# Designing a nanobody against a Bacteroidales glycoside hydrolase domain protein

The target is a glycoside hydrolase family 42 N-terminal domain-containing protein from a Bacteroidales bacterium: MVDRYIQVVCERTRKTDPHHLNLGLRYAYISSDLCYRAGAYFDVFSINGYRYPDPPPTAEITRRTGKPVIIGEFHFGATDRGLPATGIVAAASQAARGDAYRYYMENGFARPEIIGIHYFQWLDEPVTGRFDGENYNIGFLDVCYHPYEELVEAAQLTHERIYEIATGQIEPVTKIIRRVPAICF

The starting nanobody, numbered sequentially like the target, is: QVQLVESGGGLVQAGGSLRLSCAASGRTEDLQRMGWFRQAQGKEREFVATIRLSNGQTYYTNSVKGRFTISRDDATNTVYLQMNSLKPEDTAIYYCAAFEAGYYVRTSKPEDYNYWGQGTQVTVSS

This is the structural model for those sequences.
Amino acid sequence: MVDRYIQVVCERTRKTDPHHLNLGLRYAYISSDLCYRAGAYFDVFSINGYRYPDPPPTAEITRRTGKPVIIGEFHFGATDRGLPATGIVAAASQAARGDAYRYYMENGFARPEIIGIHYFQWLDEPVTGRFDGENYNIGFLDVCYHPYEELVEAAQLTHERIYEIATGQIEPVTKIIRRVPAICF
Amino acid sequence: QVQLVESGGGLVQAGGSLRLSCAASGRTEDLQRMGWFRQAQGKEREFVATIRLSNGQTYYTNSVKGRFTISRDDATNTVYLQMNSLKPEDTAIYYCAAFEAGYYVRTSKPEDYNYWGQGTQVTVSS
């Protein structure tokens, strides 16, 4: 039933718009073989990647579906700048958020199956929580639109290098950053 | 402490194919990349192709894209170079090379590679 539902939706979408990629469902994680079967109908397999130090295993996804992978969400949050929670994956400081971002991005894009990695999110959440109660320090900018400079500088360095890393012209950063315990939800 | 041994070179007519092999032995667990370089008579050694051992990421020099394929066999620590549609300009000694983890490595630069094979001659006749 689920397989037929996805098949019909994807076939109708491609018939109506053959010129754009179908990104399909964005998986939080792979919970069963059905994720792979449904994912084979999409043009790109999208999965969230709340992991340290780099994205979750992705080679098996491409082996089983024949599809490239987008990491739909990831972040590193910290509590050293006034918000009370780190979010899903913790870093010890704003500098550690930057180091973790660079390691994750560079080592993720060195994988031939990964074609995109999306950071969550642009702005911090309000201290009183968004509609679902989240109040994490996960933004590039604080709630007043001031940048977290350490993270922004690390992202700028990463983006200057990322195409050469993705093509295999240079190696990604290899220095393992300070380990931070995973905070699981 | 890594040794690289090439094989598979030889004489072939233009348009033909050859497959080179490079077997790595010794303490290979720290190797990060293996690749192929070539040196034509009277010229400097030039980059051909490289493969990252952990994930299979490849990179090729422009003159061989679409004709050469680098691949690996994890079980035997062997890297292959499949060379199709060979041209007389591909005539060279082909060297296998490898490096361990390091800082700021450019994969096309021979000076960044720690280990080298003895080379195998490839000759493409008209």
């Amino acid at each position: 039933m689920v397989d037929r539902y996805i098949q019909v939706v994807c076939e109708r979408t491609r018939k109506t718009d053959p010129h754009h990629l179908n990104l399909g469902l964005r998986y939080a994680y792979i919970s069963s073989d059905l994720c792979y079967r449904a994912g084979a109908y999409f043009d790109v397999f999208s999965i969230n990647g709340y992991r340290y130090p780099d994205p979750p295993p992705t080679a098996e996804i491409t082996r089983r579906t024949g599809k490239p992978v987008i990491i739909g969400e990831f972040h590193f949050g910290a509590t050293d700048r006034g918000l009370p929670a780190t979010g899903i994956v913790a870093a010890a400081s704003q500098a550690a958020r930057g180091d973790a971002y660079r390691y994750y991005m560079e080592n993720g894009f060195a994988r031939p199956e990964i074609i995109g990695i999306h950071y969550f999110q642009w702005l911090d959440e309000p201290v009183t929580g968004r509609f679902d109660g989240e109040n994490y320090n996960i933004g590039f900018l604080d709630v007043c639109y001031h940048p977290y400079e350490e993270l922004v500088e690390a992202a700028q360095l990463t983006h200057e290098r990322i195409y050469e890393i993705a093509t295999g012209q240079i190696e990604p950063v290899t220095k393992i950053i300070r380990r931070v315990p995973a905070i699981c939800f | 402490q890594v040794q690289l041994v090439e094989s598979g070179g030889g004489l072939v007519q233009a348009g033909g194919s050859l497959r080179l092999s490079c077997a790595a032995s010794g303490r290979t667990e720290d190797l990060q990349r293996m690749g192929w370089f070539r040196q034509a008579q009277g010229k400097e050694r030039e980059f051909v192709a490289t493969i990252r051992l952990s994930n299979g990421q490849t990179y090729y020099t422009n003159s061989v894209k679409g004709r050469f394929t680098i691949s690996r066999d994890d079980a035997t620590n062997t890297v292959y170079l499949q060379m199709n549609s060979l041209k007389p300009e591909d005539t060279a000694i082909y060297y296998c090379a490898a490096f361990e983890a390091g800082y700021y490595v450019r994969t096309s630069k021979p000076e960044d590679y720690n280990y080298w094979g003895q080379g195998t001659q490839v000759t493409v006749s008209s």

Every structure and binding outcome here is computed rather than measured.

## 1. A101P and V105I

In the binder's CDR3, Ala101 makes no steady target contact, while Val105 packs against the target's Glu171 and shares a backbone hydrogen bond with it. Do A101P and V105I do anything to predicted binding?

Yes, they strengthen it, and both carry forward. Ile105 keeps valine's contacts and Pro101 stays off the target. The binder's Arg52 loses its packing on target Pro172, and its Gln57 loses a hydrogen bond to target Ala110. Proline may stiffen the loop, or isoleucine may fit more snugly, but the contacts don't explain the gain.

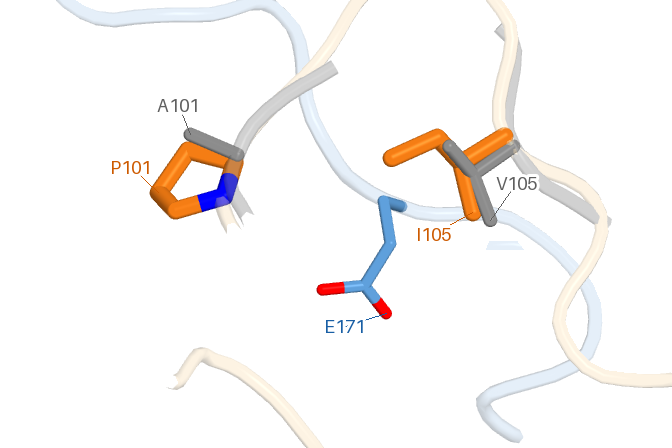
V105I and A101P near Glu171, with old side chains gray, new ones orange and target residues blue. In every panel, a dashed line is a polar contact in that particular model; the discussion ignores those that don't recur across predictions.

## 2. Q32I and T58I

The binder's Gln32, in CDR1, hydrogen-bonds to target Glu171, and its Thr58, in CDR2, grazes target Thr167. Is predicted binding gained or reduced with Q32I and T58I?

Gained, and both join the running best. Each isoleucine only brushes the target, so Gln32's hydrogen bond appears dispensable. The binder's Gln57 now packs on target Ala110 and recovers its bond there, while its Thr107 stops packing on Glu171. The benefit may be indirect and can't be assigned to either mutation.

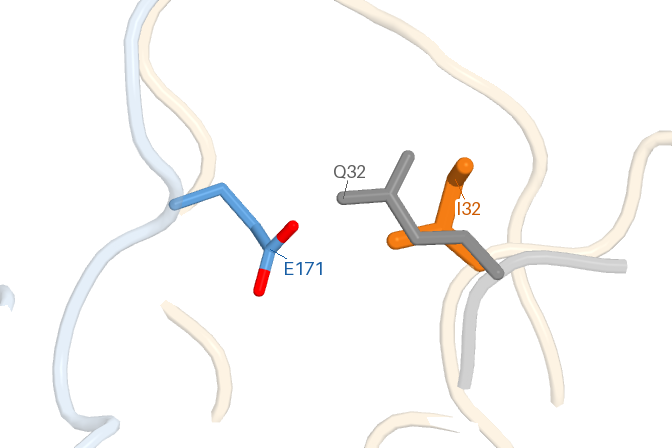
Q32I beside the target's Glu171.

## 3. Y59V

Tyr59, in the binder's CDR2, lies against target Gly168 and Gln169. Would you expect Y59V to destabilise the complex?

Yes, the complex is likely destabilised, so tyrosine stays. Valine reaches only Gly168, and the binder's Asn55 and Gln57 lose contacts with target Pro112 and Ala110, respectively. New packing elsewhere, on target Glu171 and Lys175, doesn't compensate. The broad ring probably helps seat the whole CDR2 loop.

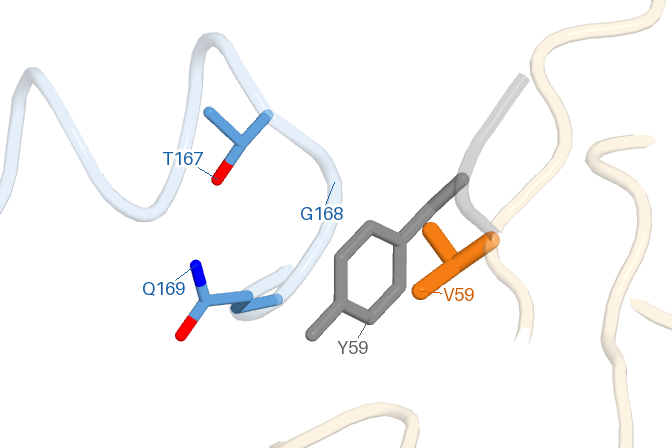
Y59V with the target's Thr167, Gly168 and Gln169.

## 4. F99Y and S108I

In CDR3, the binder's Phe99 packs on target Glu171, and its Ser108 barely reaches target Gln169. Do F99Y and S108I reduce predicted binding?

Yes, sharply, and neither is kept. Tyr99 retains the packing and even adds a hydrogen bond to Glu171, while Ile108 still only grazes Gln169. These contacts don't account for the loss, but they show that an extra hydrogen bond need not mean a better design.

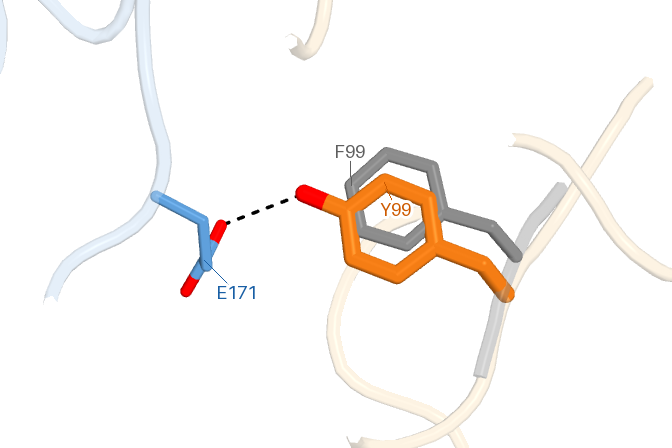
F99Y beside the target's Glu171.

## 5. S108R

Here the binder's Ser108, at the edge of target Gln169, changes alone. Is S108R predicted to improve on the running best?

No, it is a large step backward, and serine stays. The binder can no longer be placed reliably on the target. Both larger replacements at 108 appear in much poorer designs, suggesting that the position needs a small residue, though only arginine is tested alone.

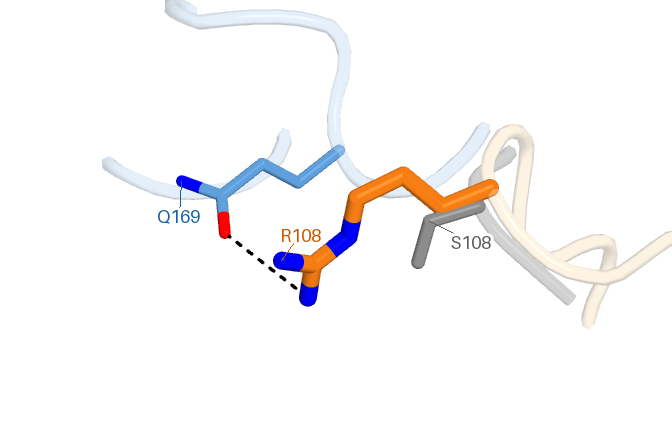
S108R near the target's Gln169.

## 6. Y103E

The binder's Tyr103, in CDR3, has no steady contact with the target. Assume Y103E is introduced: is binding predicted to drop?

No, it is predicted to rise, and Glu103 enters the running best. It packs on target Thr174 and hydrogen-bonds to both its side chain and its backbone. A carboxylate can accept bonds from a hydroxyl and a backbone NH, which probably turns an idle position into an anchor.

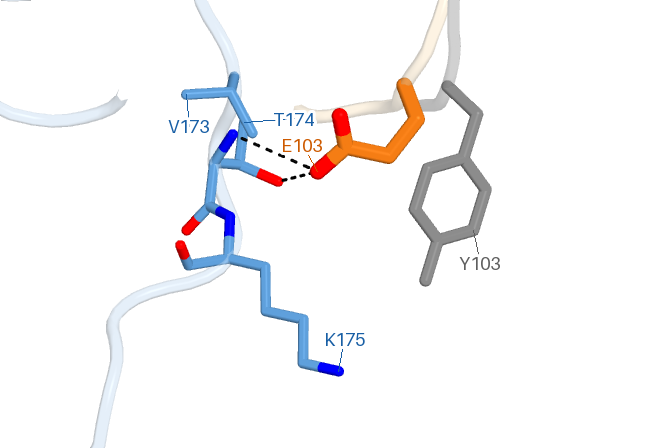
Y103E with the target's Val173, Thr174 and Lys175.

## 7. R33N

Arg33, in the binder's CDR1, forms a salt bridge with target Glu171. Does R33N do anything to predicted binding?

Yes, it weakens it greatly, so arginine remains. No dependable bound pose emerges. Asparagine is shorter and uncharged, and the likely cost is the lost pairing with Glu171, which the binder's other salt bridge there, from Arg52, apparently can't cover.

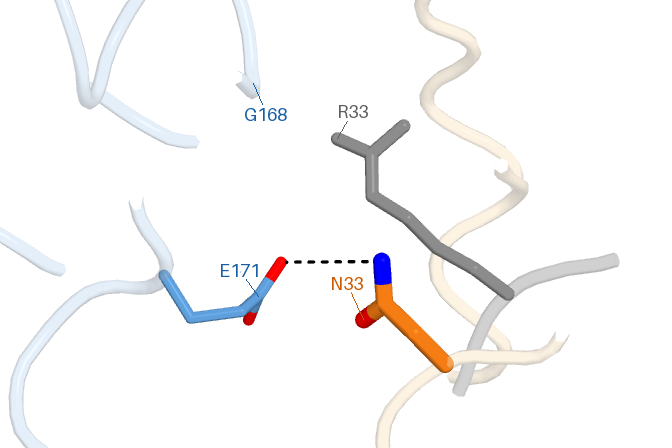
R33N with the target's Gly168 and Glu171.

## 8. R106F

The binder's Arg106, in CDR3, makes a salt bridge with target Glu164 and packs on target Ile170. Is predicted binding gained or reduced with R106F?

Neither; it is about unchanged, and the running best stands. Phenylalanine keeps the Ile170 packing but gives up the charge pair. Unlike the bridge from Arg33, this one seems to contribute little.

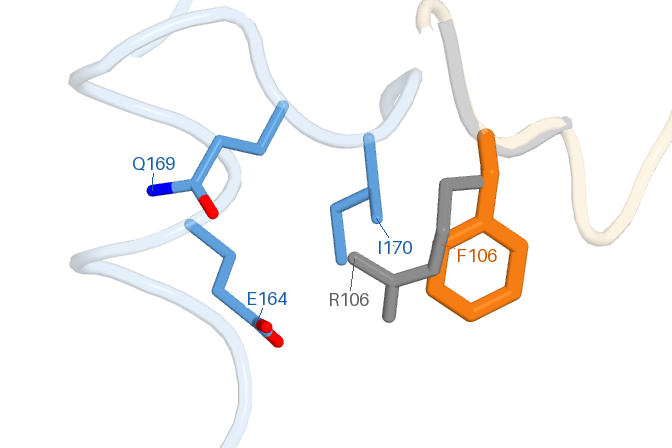
R106F with the target's Glu164, Gln169 and Ile170.

## 9. G102A and I105E

The binder's Gly102 skims target Thr174, while its Ile105 packs on target Glu171 and bonds to it backbone to backbone. Would you expect G102A and I105E to destabilise the complex?

Yes, it is likely less stable, and both are dropped. Glu105 keeps the backbone bond but loses the packing, Ala102 makes no steady contact, and the binder's Glu103 lets go of Thr174 entirely. The new negative charge may repel Glu171, or alanine may restrict a bend that glycine allows.

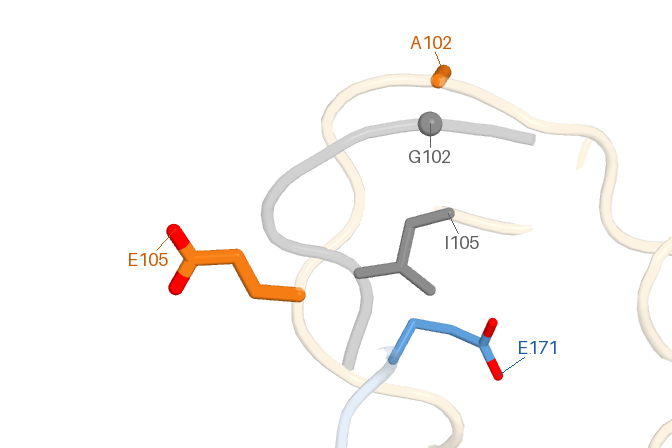
I105E and G102A near the target's Glu171.

## 10. Q57I and E103K

The binder's Gln57 hydrogen-bonds to the backbones of target Ala110, Ile165 and Ala166, and packs on Ala110 and Gly168. Its Glu103 holds target Thr174. Do Q57I and E103K reduce predicted binding?

Yes, by a wide margin, so neither survives. Ile57 only packs on target Pro112, and Lys103 has no steady partner. Fresh contacts from the binder's Arg33, Arg52 and Tyr59 don't make up for this. Losing two sets of hydrogen bonds is the likely cause, though their shares can't be separated.

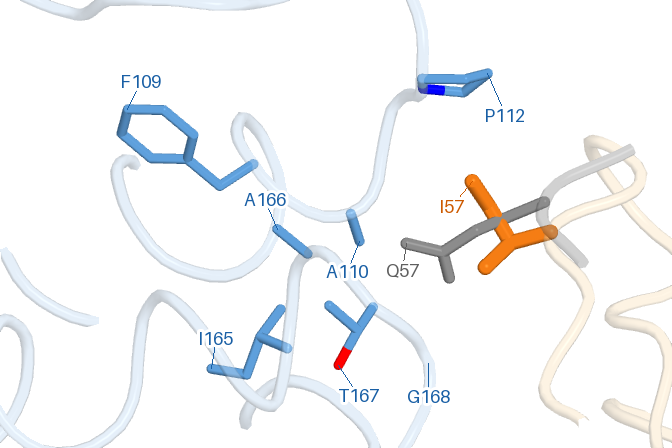
Q57I among the target's Ala110, Pro112, Ile165, Ala166 and Gly168.

## 11. N55F and Y59S

In CDR2, the binder's Asn55 bonds to the backbone of target Ala110 and packs on Pro112, while its Tyr59 covers target Gly168 and Gln169. Are N55F and Y59S predicted to improve on the running best?

No, they are a major setback and are discarded. The model finds no convincing arrangement for the complex. Phenylalanine can't make asparagine's hydrogen bond, and serine, like valine earlier, lacks tyrosine's reach, so either mutation could be responsible.

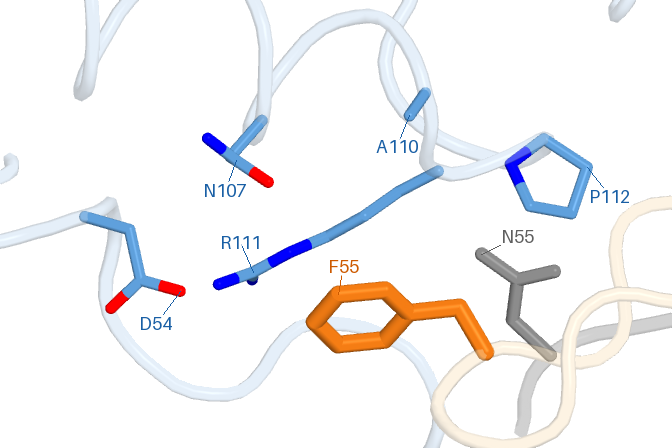
N55F with the target's Ala110, Arg111 and Pro112.

## 12. R106D

The binder's Arg106 still pairs with target Glu164 and rests on Ile170. Assume R106D reverses its charge: is binding predicted to drop?

No, it is predicted to stay about level, and the running best is unchanged. Aspartate only brushes target Gln169 and Ile170, while the binder's Tyr59 gains packing on target Thr167 and a hydrogen bond to Gln169. Those gains may offset a loss, but neither the charge nor the packing at 106 looks essential.

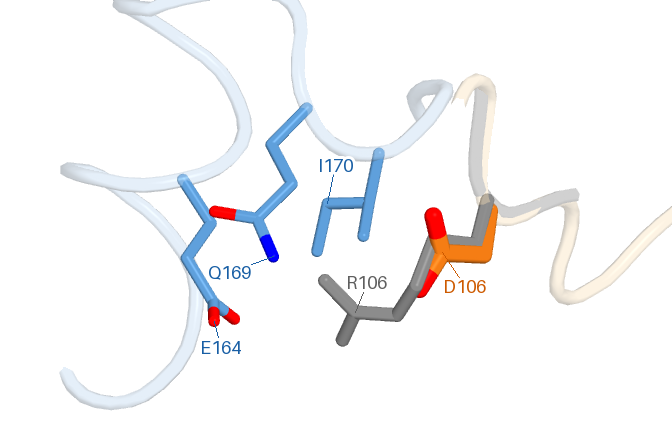
R106D with the target's Glu164, Gln169 and Ile170.

## 13. R106L and T107L

Beside Arg106 and its contacts with target Glu164 and Ile170, the binder's Thr107 hydrogen-bonds to the backbones of target Gly168 and Gln169 and packs on Gln169 and Ile170. Do R106L and T107L do anything to predicted binding?

Yes, they weaken it severely, and both are set aside. The binder's placement becomes uncertain. Since 106 tolerates very different residues, suspicion falls on Leu107, which is bulkier than threonine and has no hydroxyl, though it isn't tested alone.

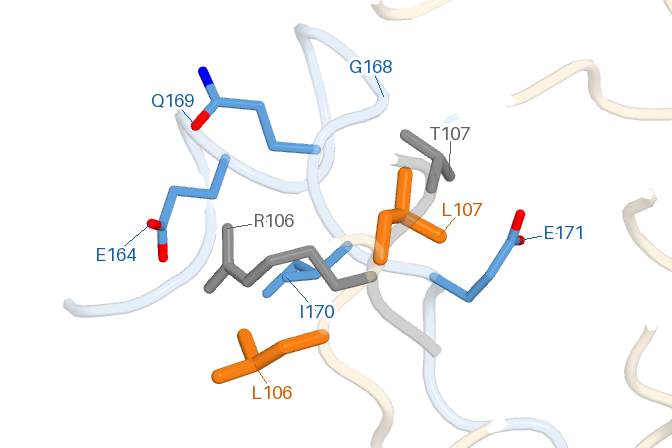
T107L and R106L with the target's Glu164 and Gly168 through Glu171.

## 14. Q57Y and R106N

The binder's Gln57 reaches the backbones of target Ala110, Ile165 and Ala166, and its Arg106 contacts target Glu164 and Ile170. Is predicted binding gained or reduced with Q57Y and R106N?

Greatly reduced, so neither is adopted. No trustworthy pose remains to inspect. Given the tolerance at 106, Tyr57 is the likelier cause: like isoleucine, it probably can't reproduce the bonds of glutamine's slender amide.

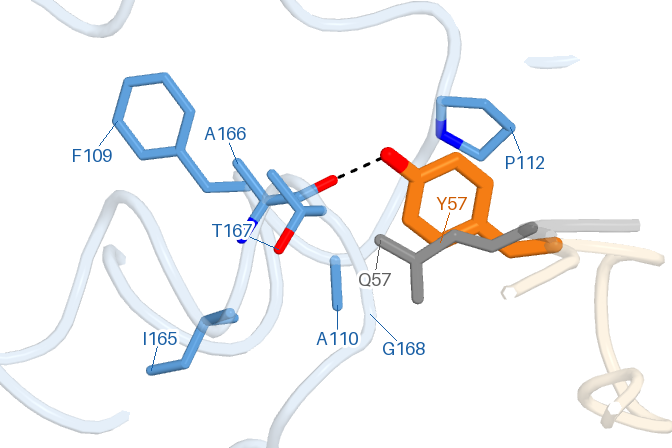
Q57Y among the target's Ala110, Pro112, Ile165, Ala166 and Gly168.

## 15. F99M

The binder's Phe99 rests against target Glu171. Would you expect F99M to destabilise the complex?

No, stability likely stays about the same, and the running best keeps phenylalanine. Methionine makes no steady target contact, but the binder's Ile32 now packs on Glu171, perhaps standing in for the ring.

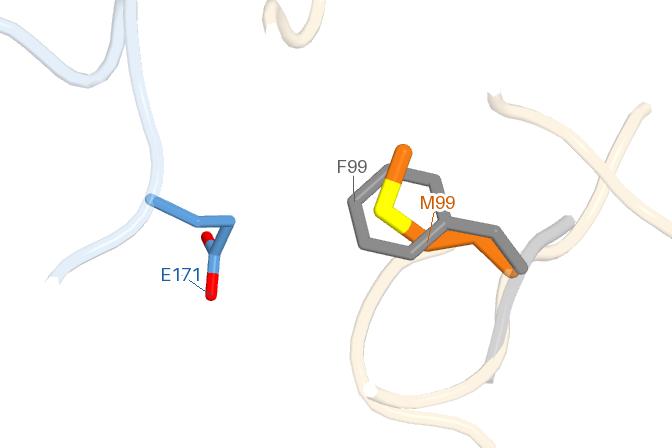
F99M near the target's Glu171.

## What this target wants from a binder

The best design carries Q32I, T58I, A101P, Y103E and V105I, and is predicted to bind far better than the start: QVQLVESGGGLVQAGGSLRLSCAASGRTEDLIRMGWFRQAQGKEREFVATIRLSNGQIYYTNSVKGRFTISRDDATNTVYLQMNSLKPEDTAIYYCAAFEPGEYIRTSKPEDYNYWGQGTQVTVSS

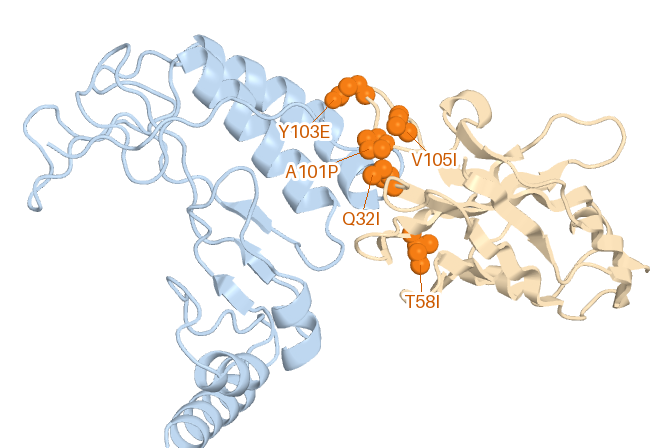
The final complex, with the target pale blue, the binder pale orange and side chains that differ from the start as orange spheres.

The predictions favor a binder that surrounds target Glu171, with salt bridges from Arg33 and the untested Arg52, plus nonpolar packing and a backbone bond from Ile105. They also favor polar side chains that meet the target's backbone: the binder's Asn55 at Ala110, Gln57 at Ala110, Ile165 and Ala166, Thr107 at Gly168 and Gln169, and Glu103 at Thr174. The binder's 59 seems to need a broad ring over target Gly168 and Gln169.

Single mutations support Arg33, Tyr59 and Glu103 most directly, while the case for binder positions 55, 57, 105 and 107 rests on paired changes. Position 106 is permissive, and 99 accepts methionine. The predictions argue against removing the charge at 33 or shrinking 59 and, more tentatively, against enlarging 108, placing an acid at 105, or trading the backbone-binding polar residues for bulky hydrophobic ones.